# Designing a minibinder for a Lachnospiraceae helix-turn-helix protein

The target is a helix-turn-helix domain-containing protein from Lachnospiraceae. Its site combines an exposed strand with helices bearing hydrophobic and charged patches.

Target sequence: MLVYPAEAQEHVLHQSFIQIILARIIPLFQLTEKSNVGSEDLIYQTVSYIAAHYTEELTLPKMAHDLGVSQSTLSRVFSGTFHMNFNRYLNEARLDYACNLLLHSDRTILDICIHAGFESQRTFNRVFQERYHMSPREYRKQVKK

Starting binder, 88 residues: SERRNLREVQALAERLARATRQGPVEVVLRFKGSSAPPAEVWLPPRSTVESVLLRLADGLRDFFREHPGLNEAATRLLRLYEEYVARQ

Here is the predicted structure of the unmutated complex.
């Protein structure tokens, strides 16, 4: 194991806390899932566009141009619907992709970082730690067991 | 019971993750007995179970930040979660 026990304990605590929260709070809600939201919905187009392009160099101006909307309109989707800015959303999408590769391949951490679209391993390691509370290497070891 | 609820959360996250294989999924969470606007949680295509759990927790945190009076226990629990996350 390349990660100290403290990092593994922090991840387990975070995951346990999330599950306890959801177990207590989800029953307070009526849940509906929608898989076929209309493709003309700007929010749907935003999520789909990023899912298709996050591994590339991507900017808010390029995305706004491609979707045929102003940058201010698009920025409001991120703040109003996702409660985060474009860069944070993009980093989270890239982390989802990186986790998939950590789980389903033997690619090196550096290779995964580059293919997920991160410009530096420093940024990748920092945002991964913030989101998952462990290093990418430790994540792979725990999920691949 | 709480154990059954934990199993149901895991099963829900697994089902939602599978649903994202077909494209993005919107999860709409309406607080029972309230006219508050629902929490809307968007799941990207091919989301992992862990990502689904994180995104659901983030959405509920944001919901109770906007509606702290709807359930004081839920609000308090999600504030503890915010503090935990901020401490890293």
């Amino acid at each position: 194991m390349l990660v100290y026990p403290a990092e593994a304990q922090e991840h387990v605590l975070h995951q346990s806390f999330i599950q306890i929260i959801l177990a207590r709070i989800i029953p307070l809600f009526q849940l509906t899932e929608k898989s076929n939201v209309g493709s003309e919905d700007l929010i749907y187009q935003t999520v789909s566009y990023i899912a298709a392009h996050y591994t590339e160099e991507l900017t808010l101006p390029k995305m706004a141009h491609d979707l045929g909307v102003s940058q201010s309109t698009l920025s409001r989707v991120f703040s109003g619907t996702f409660h985060m800015n474009f860069n944070r959303y993009l980093n989270e999408a890239r982390l989802d992709y990186a986790c998939n590769l950590l789980l389903h391949s033997d690619r090196t951490i550096l290779d995964i970082c580059i293919h997920a679209g991160f410009e530096s391993q420093r940024t990748f390691n920092r945002v991964f730690q913030e989101r998952y509370h462990m290093s990418p290497r430790e994540y792979r070891k725990q999920v691949k067991k | 019971s709480e154990r059954r609820n934990l199993r149901e959360v895991q099963a829900l996250a697994e089902r939602l993750a599978r649903a994202t294989r077909q494209g993005p999924v919107e999860v709409v969470l309406r607080f029972k007995g309230s006219s508050a606007p629902p929490a809307e949680v968007w799941l990207p295509p091919r989301s992992t179970v862990e990502s689904v759990l994180l995104r659901l927790a983030d959405g509920l945190r944001d919901f109770f930040r906007e509606h702290p009076g709807l359930n004081e226990a839920a609000t308090r629990l999600l504030r503890l979660y915010e503090e935990y996350v901020a401490r890293q």

Nothing here has been made or assayed, so all structures and outcomes are predictions. Each round alters the template, the best design so far. Residues belong to the binder unless marked as the target's.

## Round 1: F31->L, R55->K

Problem: What follows from shrinking a strand 1 hydrophobe and exchanging basic residues in helix 2?

Solution: Predicted binding is essentially unchanged, and the template stays. Leucine covers target L28 and F29 as phenylalanine does. Lysine keeps the salt bridge to target D96 and adds target E92, without evident benefit.

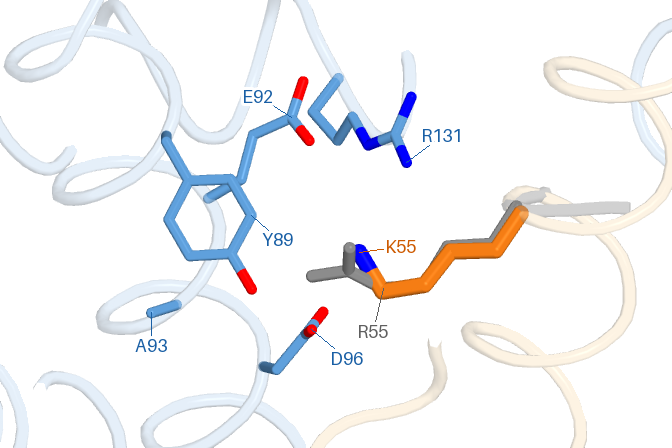
R55->K, old side chain gray and new orange, with target E92, D96 and R131 in blue. The close-ups each come from a single predicted structure, whose polar contacts are dashed; some don't hold up in repeat predictions, and the text doesn't count them.

## Round 2: L29->Q, E50->T, R55->K

Problem: How does that lysine fare with glutamine in strand 1 and threonine in helix 2?

Solution: The calculation strongly disfavors the variant and cannot place it reliably. In the template, L29 lies against target F29 and L31, while E50 hydrogen-bonds to target H11, Q15 and Y139. Losing either role could be responsible.

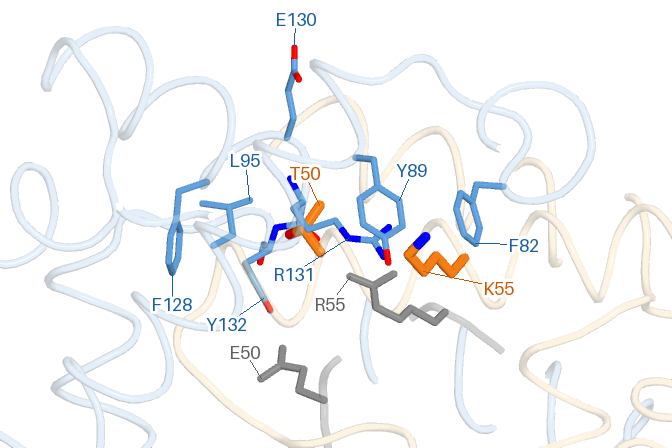
R55->K and E50->T, overlaid on the earlier pose, with target Y89, R131 and Y132.

## Round 3: E26->R, R46->G

Problem: What comes of reversing a strand 1 charge and removing a loop side chain?

Solution: Expected affinity holds level, so neither change is kept. Position 26 retains its backbone hydrogen bond to target K34, despite the like charges. Position 46 goes from no steady contact to grazing target N100.

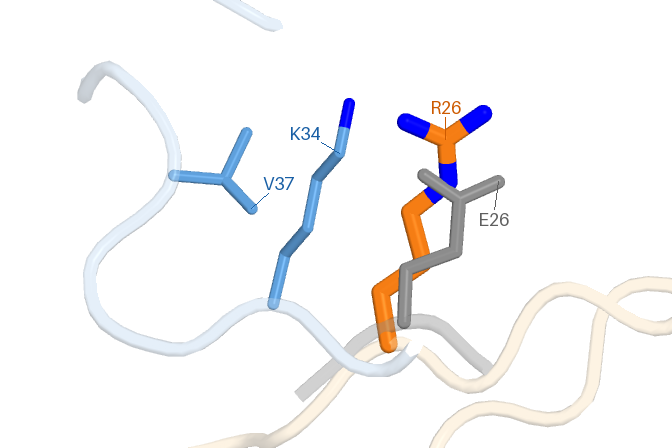
E26->R with target K34 and V37.

## Round 4: P44->R, E50->D, L56->M

Problem: How does a loop arginine combine with a shorter acid and methionine in helix 2?

Solution: By the model, this variant is much less likely to bind, and no dependable pose emerges. The changes disturb E50's hydrogen-bonding position, L56 against target L22, and P44 near target V47. Their effects cannot be separated.

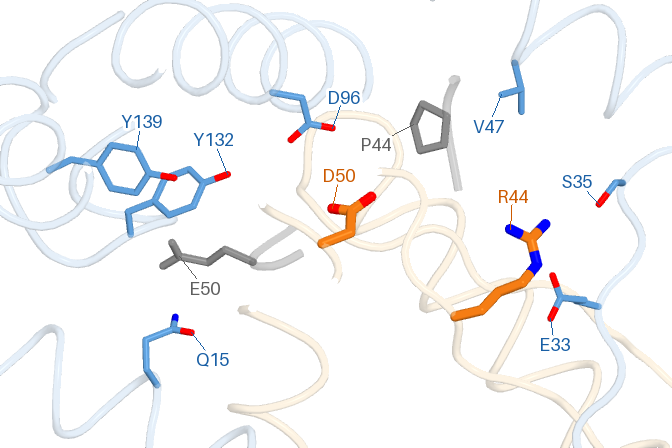
E50->D and P44->R, overlaid on the earlier pose, with target Q15, V47, D96 and Y139.

## Round 5: R15->Y, L78->Q

Problem: What do tyrosine in helix 1 and glutamine in helix 3 do?

Solution: Predicted binding is sharply reduced. Tyrosine turns the salt bridge with target E33 into a hydrogen bond, and glutamine gives up leucine's contact with target I21 and I25. A polar amide probably suits that hydrophobic patch poorly.

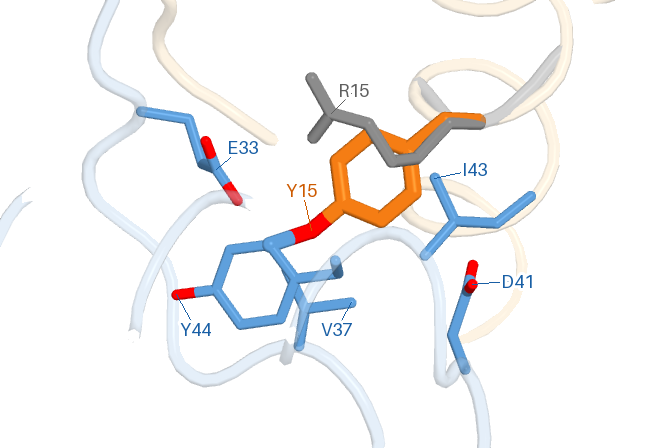
R15->Y, with the old binder overlaid on the new pose, and target E33 and V37.

## Round 6: V27->F, L56->Y, Q88->N

Problem: What happens with aromatic rings in strand 1 and helix 2, plus a shorter terminal amide?

Solution: A much weaker binder is expected. F27 still meets target L31, Y56 reaches beyond target L22 to target I26 and L31, and the terminus remains marginal. However, L60 loses target I26 and R55 loses target D96, possibly through crowding.

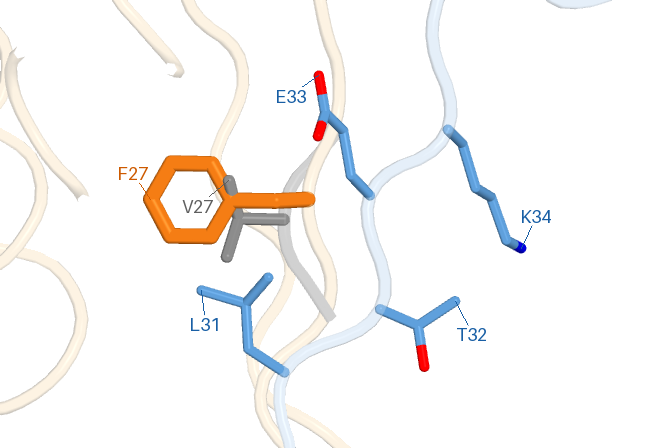
V27->F with target L31, T32, E33 and K34.

## Round 7: D58->R, A74->Q

Problem: Does reversing a helix 2 charge while lengthening a helix 3 residue matter?

Solution: The calculation has no clear preference, and the template stands. Position 58 switches its salt bridge from target R131 to target E92, with a like charge nearby either way. Q74 keeps target I25 and adds target L28.

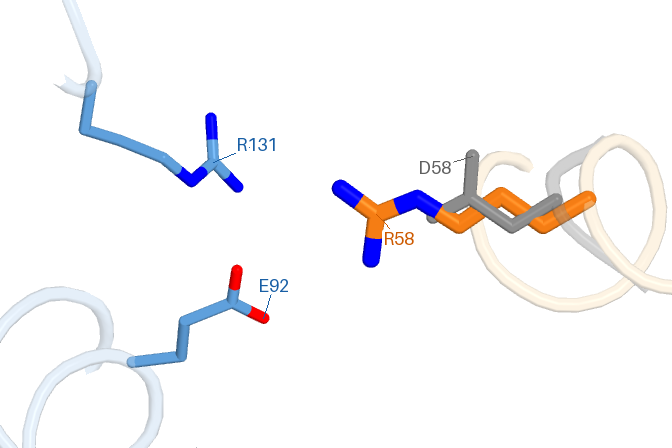
D58->R with target E92 and R131.

## Round 8: E26->A, Y81->M

Problem: What results from alanine in strand 1 and methionine in helix 3?

Solution: Predicted binding is about the same, so both are dropped. A26 preserves the backbone bond to target K34. M81 loses tyrosine's hydrogen bond to target H14 but still covers target F17, I18 and I21, perhaps the more important job.

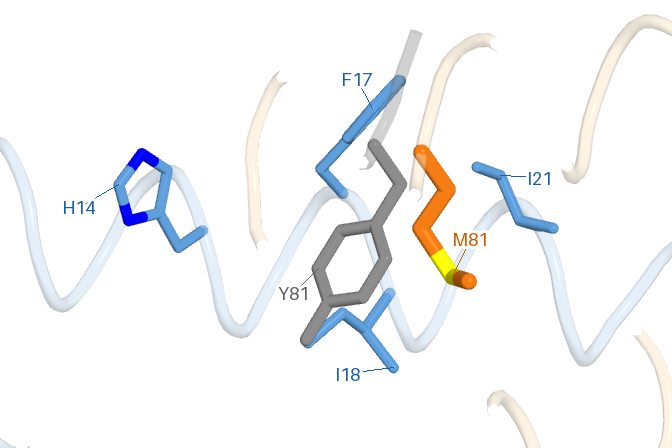
Y81->M with target H14, F17, I18 and I21.

## Round 9: R30->P, L54->E

Problem: How do proline in strand 1 and an acid in helix 2 fare?

Solution: The pair is expected to reduce affinity. Proline maintains a backbone bond to target Q30. E54 abandons leucine's contacts with target R131 and Y132 and bonds to target Q15, while E50 loses its bonds to target Q15 and Y139. The acids may compete.

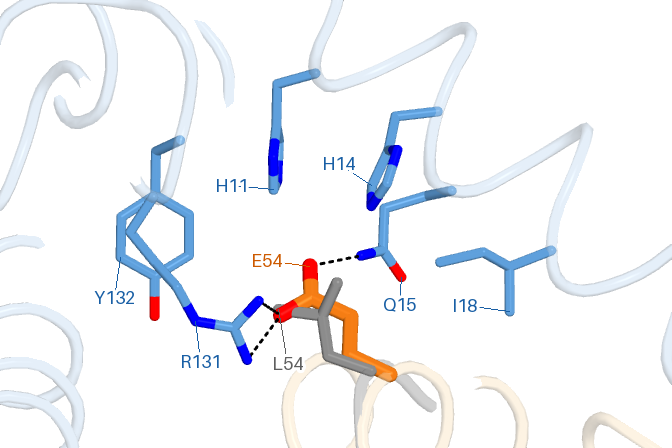
L54->E with target Q15, I18, R131 and Y132.

## Round 10: L54->G, D62->L

Problem: What if helix 2 loses one leucine and gains another?

Solution: Modelled affinity hardly moves, and the template remains. Glycine only brushes target I18, and L62 rests against target H83 as aspartate does. L54's packing therefore seems dispensable, unless L62 compensates.

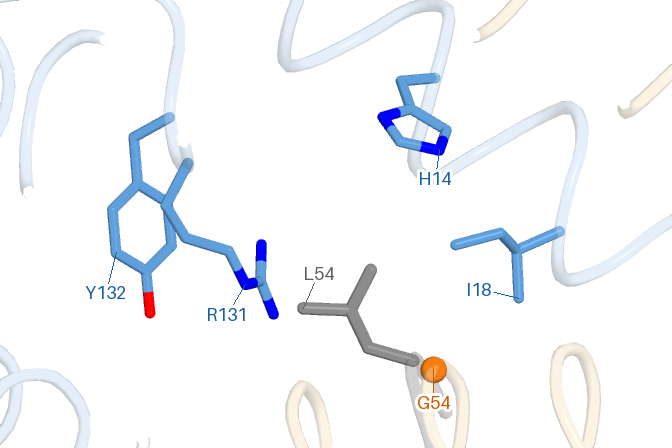
L54->G with target I18, R131 and Y132.

## Round 11: D62->H, A74->E

Problem: What do histidine in helix 2 and glutamate in helix 3 bring?

Solution: Predicted binding is improved, and this becomes the template. H62 adds a hydrogen bond to the existing contact with target H83. E74 keeps alanine's contact with target I25, reaches target L28 and pairs its charge with target R24. Either change could supply the gain.

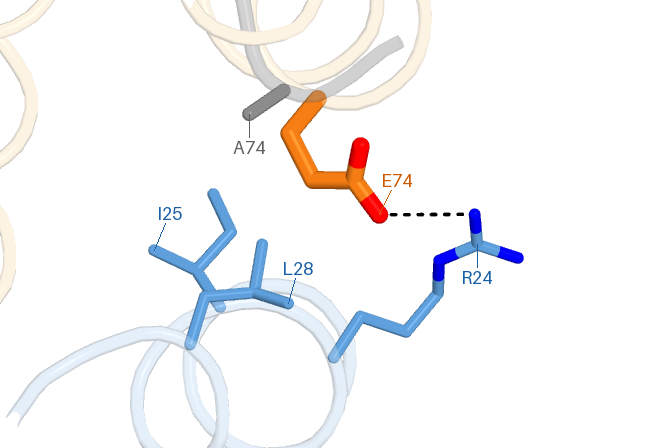
A74->E with target R24, I25 and L28.

## Round 12: P24->I, L53->Q

Problem: How does isoleucine before strand 1 combine with glutamine in helix 2?

Solution: The calculation favors the pair, and both carry forward. Like proline, I24 touches target Y44, V47 and S48. Q53 stays against target L22 and adds a hydrogen bond to target Q15, plausibly suiting a boundary between hydrophobic and polar surface.

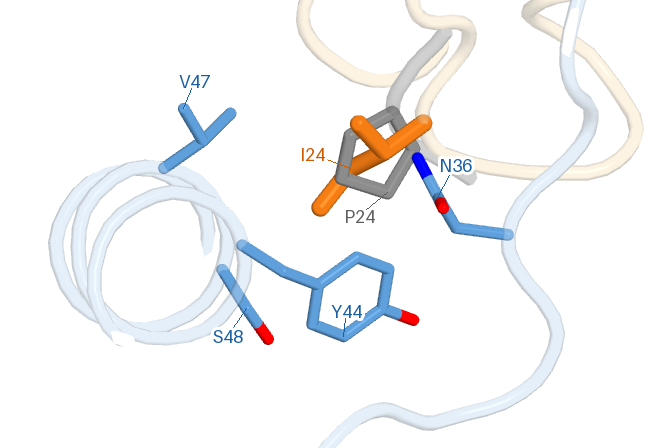
P24->I with target Y44, V47 and S48.

## Round 13: K32->L, L78->Y

Problem: What follows from leucine after strand 1 and tyrosine in helix 3?

Solution: The variant is expected to be a far weaker binder, with no trustworthy pose. In the template, K32 bonds to the backbone of target P27 and L28, and L78 nestles against target I21 and I25. Either fit may be disrupted.

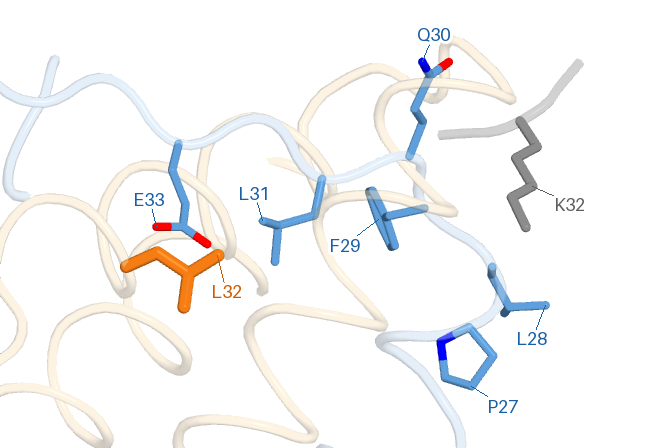
K32->L, overlaid on the earlier pose, with target P27, L28 and F29.

## Round 14: E2->W, I24->Y, K32->I

Problem: What happens with tryptophan in helix 1, and tyrosine and isoleucine flanking strand 1?

Solution: Predicted binding falls steeply. Where glutamate only grazes target R24, W2 covers target I20, A23 and R24, and Y24 adds a hydrogen bond to target S48. I32 loses lysine's bond to target P27, a possible cause shared with the previous round.

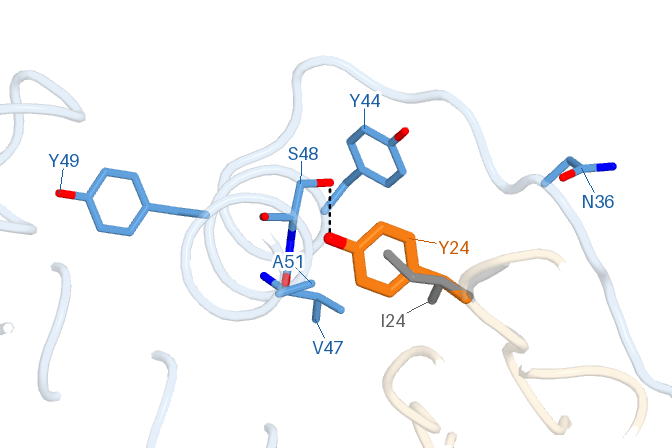
I24->Y with target Y44, V47 and S48.

## Round 15: A19->K, S51->T, H62->Y

Problem: What do lysine in helix 1 and threonine and tyrosine in helix 2 contribute?

Solution: The model finds binding about as likely as before, so none is adopted. K19 gains a salt bridge to target E33, T51 preserves the hydrogen bond to target D96, and Y62 remains against target H83.

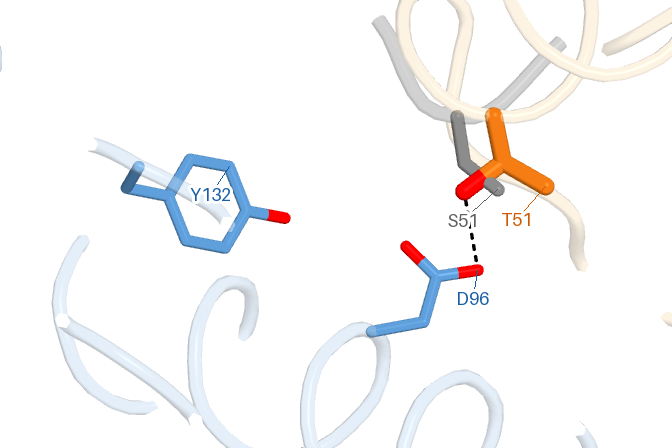
S51->T with target D96 and Y132.

## Round 16: E50->D, L54->N

Problem: How does helix 2 respond to a shorter acid and a small amide?

Solution: This pair is disfavored by the calculation. D50 loses target Y132 and the hydrogen bond to target Y139, probably for lack of reach. N54 trades leucine's packing for a bond to target Q15, echoing E54.

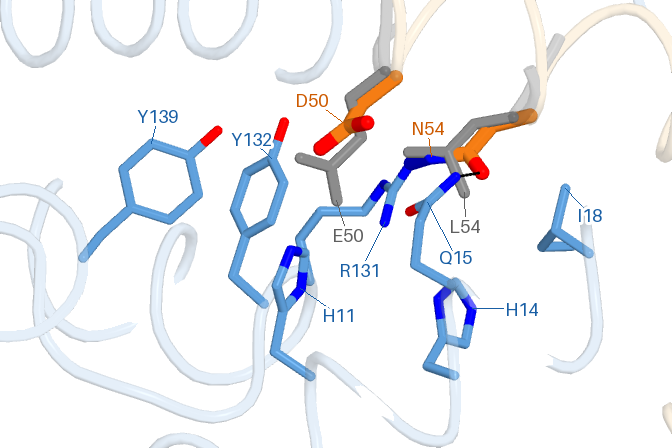
L54->N and E50->D with target Q15, I18, Y132 and Y139.

## Round 17: L16->M, I24->P, L56->Y

Problem: What if the loop proline returns, with methionine in helix 1 and tyrosine in helix 2?

Solution: The changes are expected to reduce affinity greatly. M16 still touches target E33, while P24 loses target S48. Y56 presses against target L22, which leucine now only skims, and S51 loses its bond to target D96. As in round 6, bulk may shift helix 2.

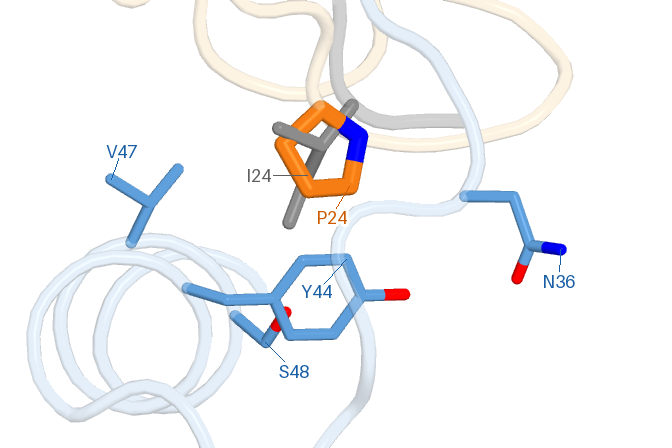
I24->P with target Y44, V47 and S48.

## Round 18: E26->Y, P44->R, A57->L

Problem: What comes of larger residues in strand 1, the loop after strand 2, and helix 2?

Solution: A stronger binder is expected, and all three are kept. Y26 retains target K34 and adds target V37. R44 leaves target V47 to lie along target Y89, E92 and A93, forming a salt bridge with target D96. L57 extends alanine's contact with target I18 to target I21. No change is isolated, though arginine's presence here suggests it does not alone explain round 4.

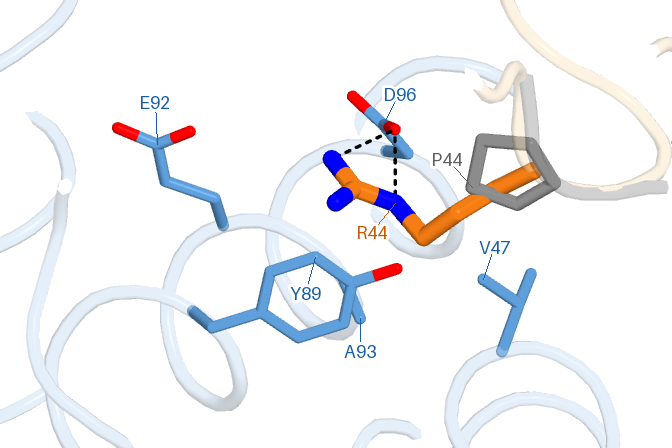
P44->R with target V47, Y89, E92, A93 and D96.

## What this target wants

The best design comes from round 18 and is predicted to bind far better than the start. It carries P24->I, E26->Y, P44->R, L53->Q, A57->L, D62->H and A74->E.

Final sequence: SERRNLREVQALAERLARATRQGIVYVVLRFKGSSAPPAEVWLRPRSTVESVQLRLLDGLRHFFREHPGLNEAETRLLRLYEEYVARQ

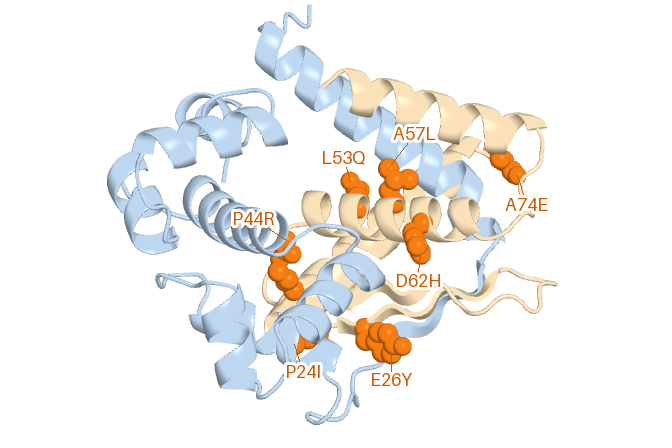
The final complex, target pale blue and binder pale orange, with side chains that differ from the start as orange spheres.

The predictions favor backbone pairing from binder positions 26, 28, 30 and 32 along the target's exposed strand, with varied side chains tolerated at 26. Hydrophobic residues carry the surrounding surface: L29 and F31 around target F29, I24 and W42 around target Y44 and V47, and L57, L60, L78 and Y81 along the target helix bearing I18, I21 and I25.

At the polar margins, they favor long side chains: glutamate at 50 toward target H11 and Y139, arginine at 44 toward target D96, lysine at 32 toward the backbone of target P27, and glutamine at 53. The polar bonds first made by Q53, H62 and E74 are absent from the final model, so their value is uncertain.

The predictions argue against tyrosine or methionine at 56, glutamine or tyrosine at 78, aliphatic residues at 32, shorter residues at 50, and glutamate or asparagine at 54. Each warning is an inference, since every change comes with others. Extra contacts alone do not ensure better predicted binding.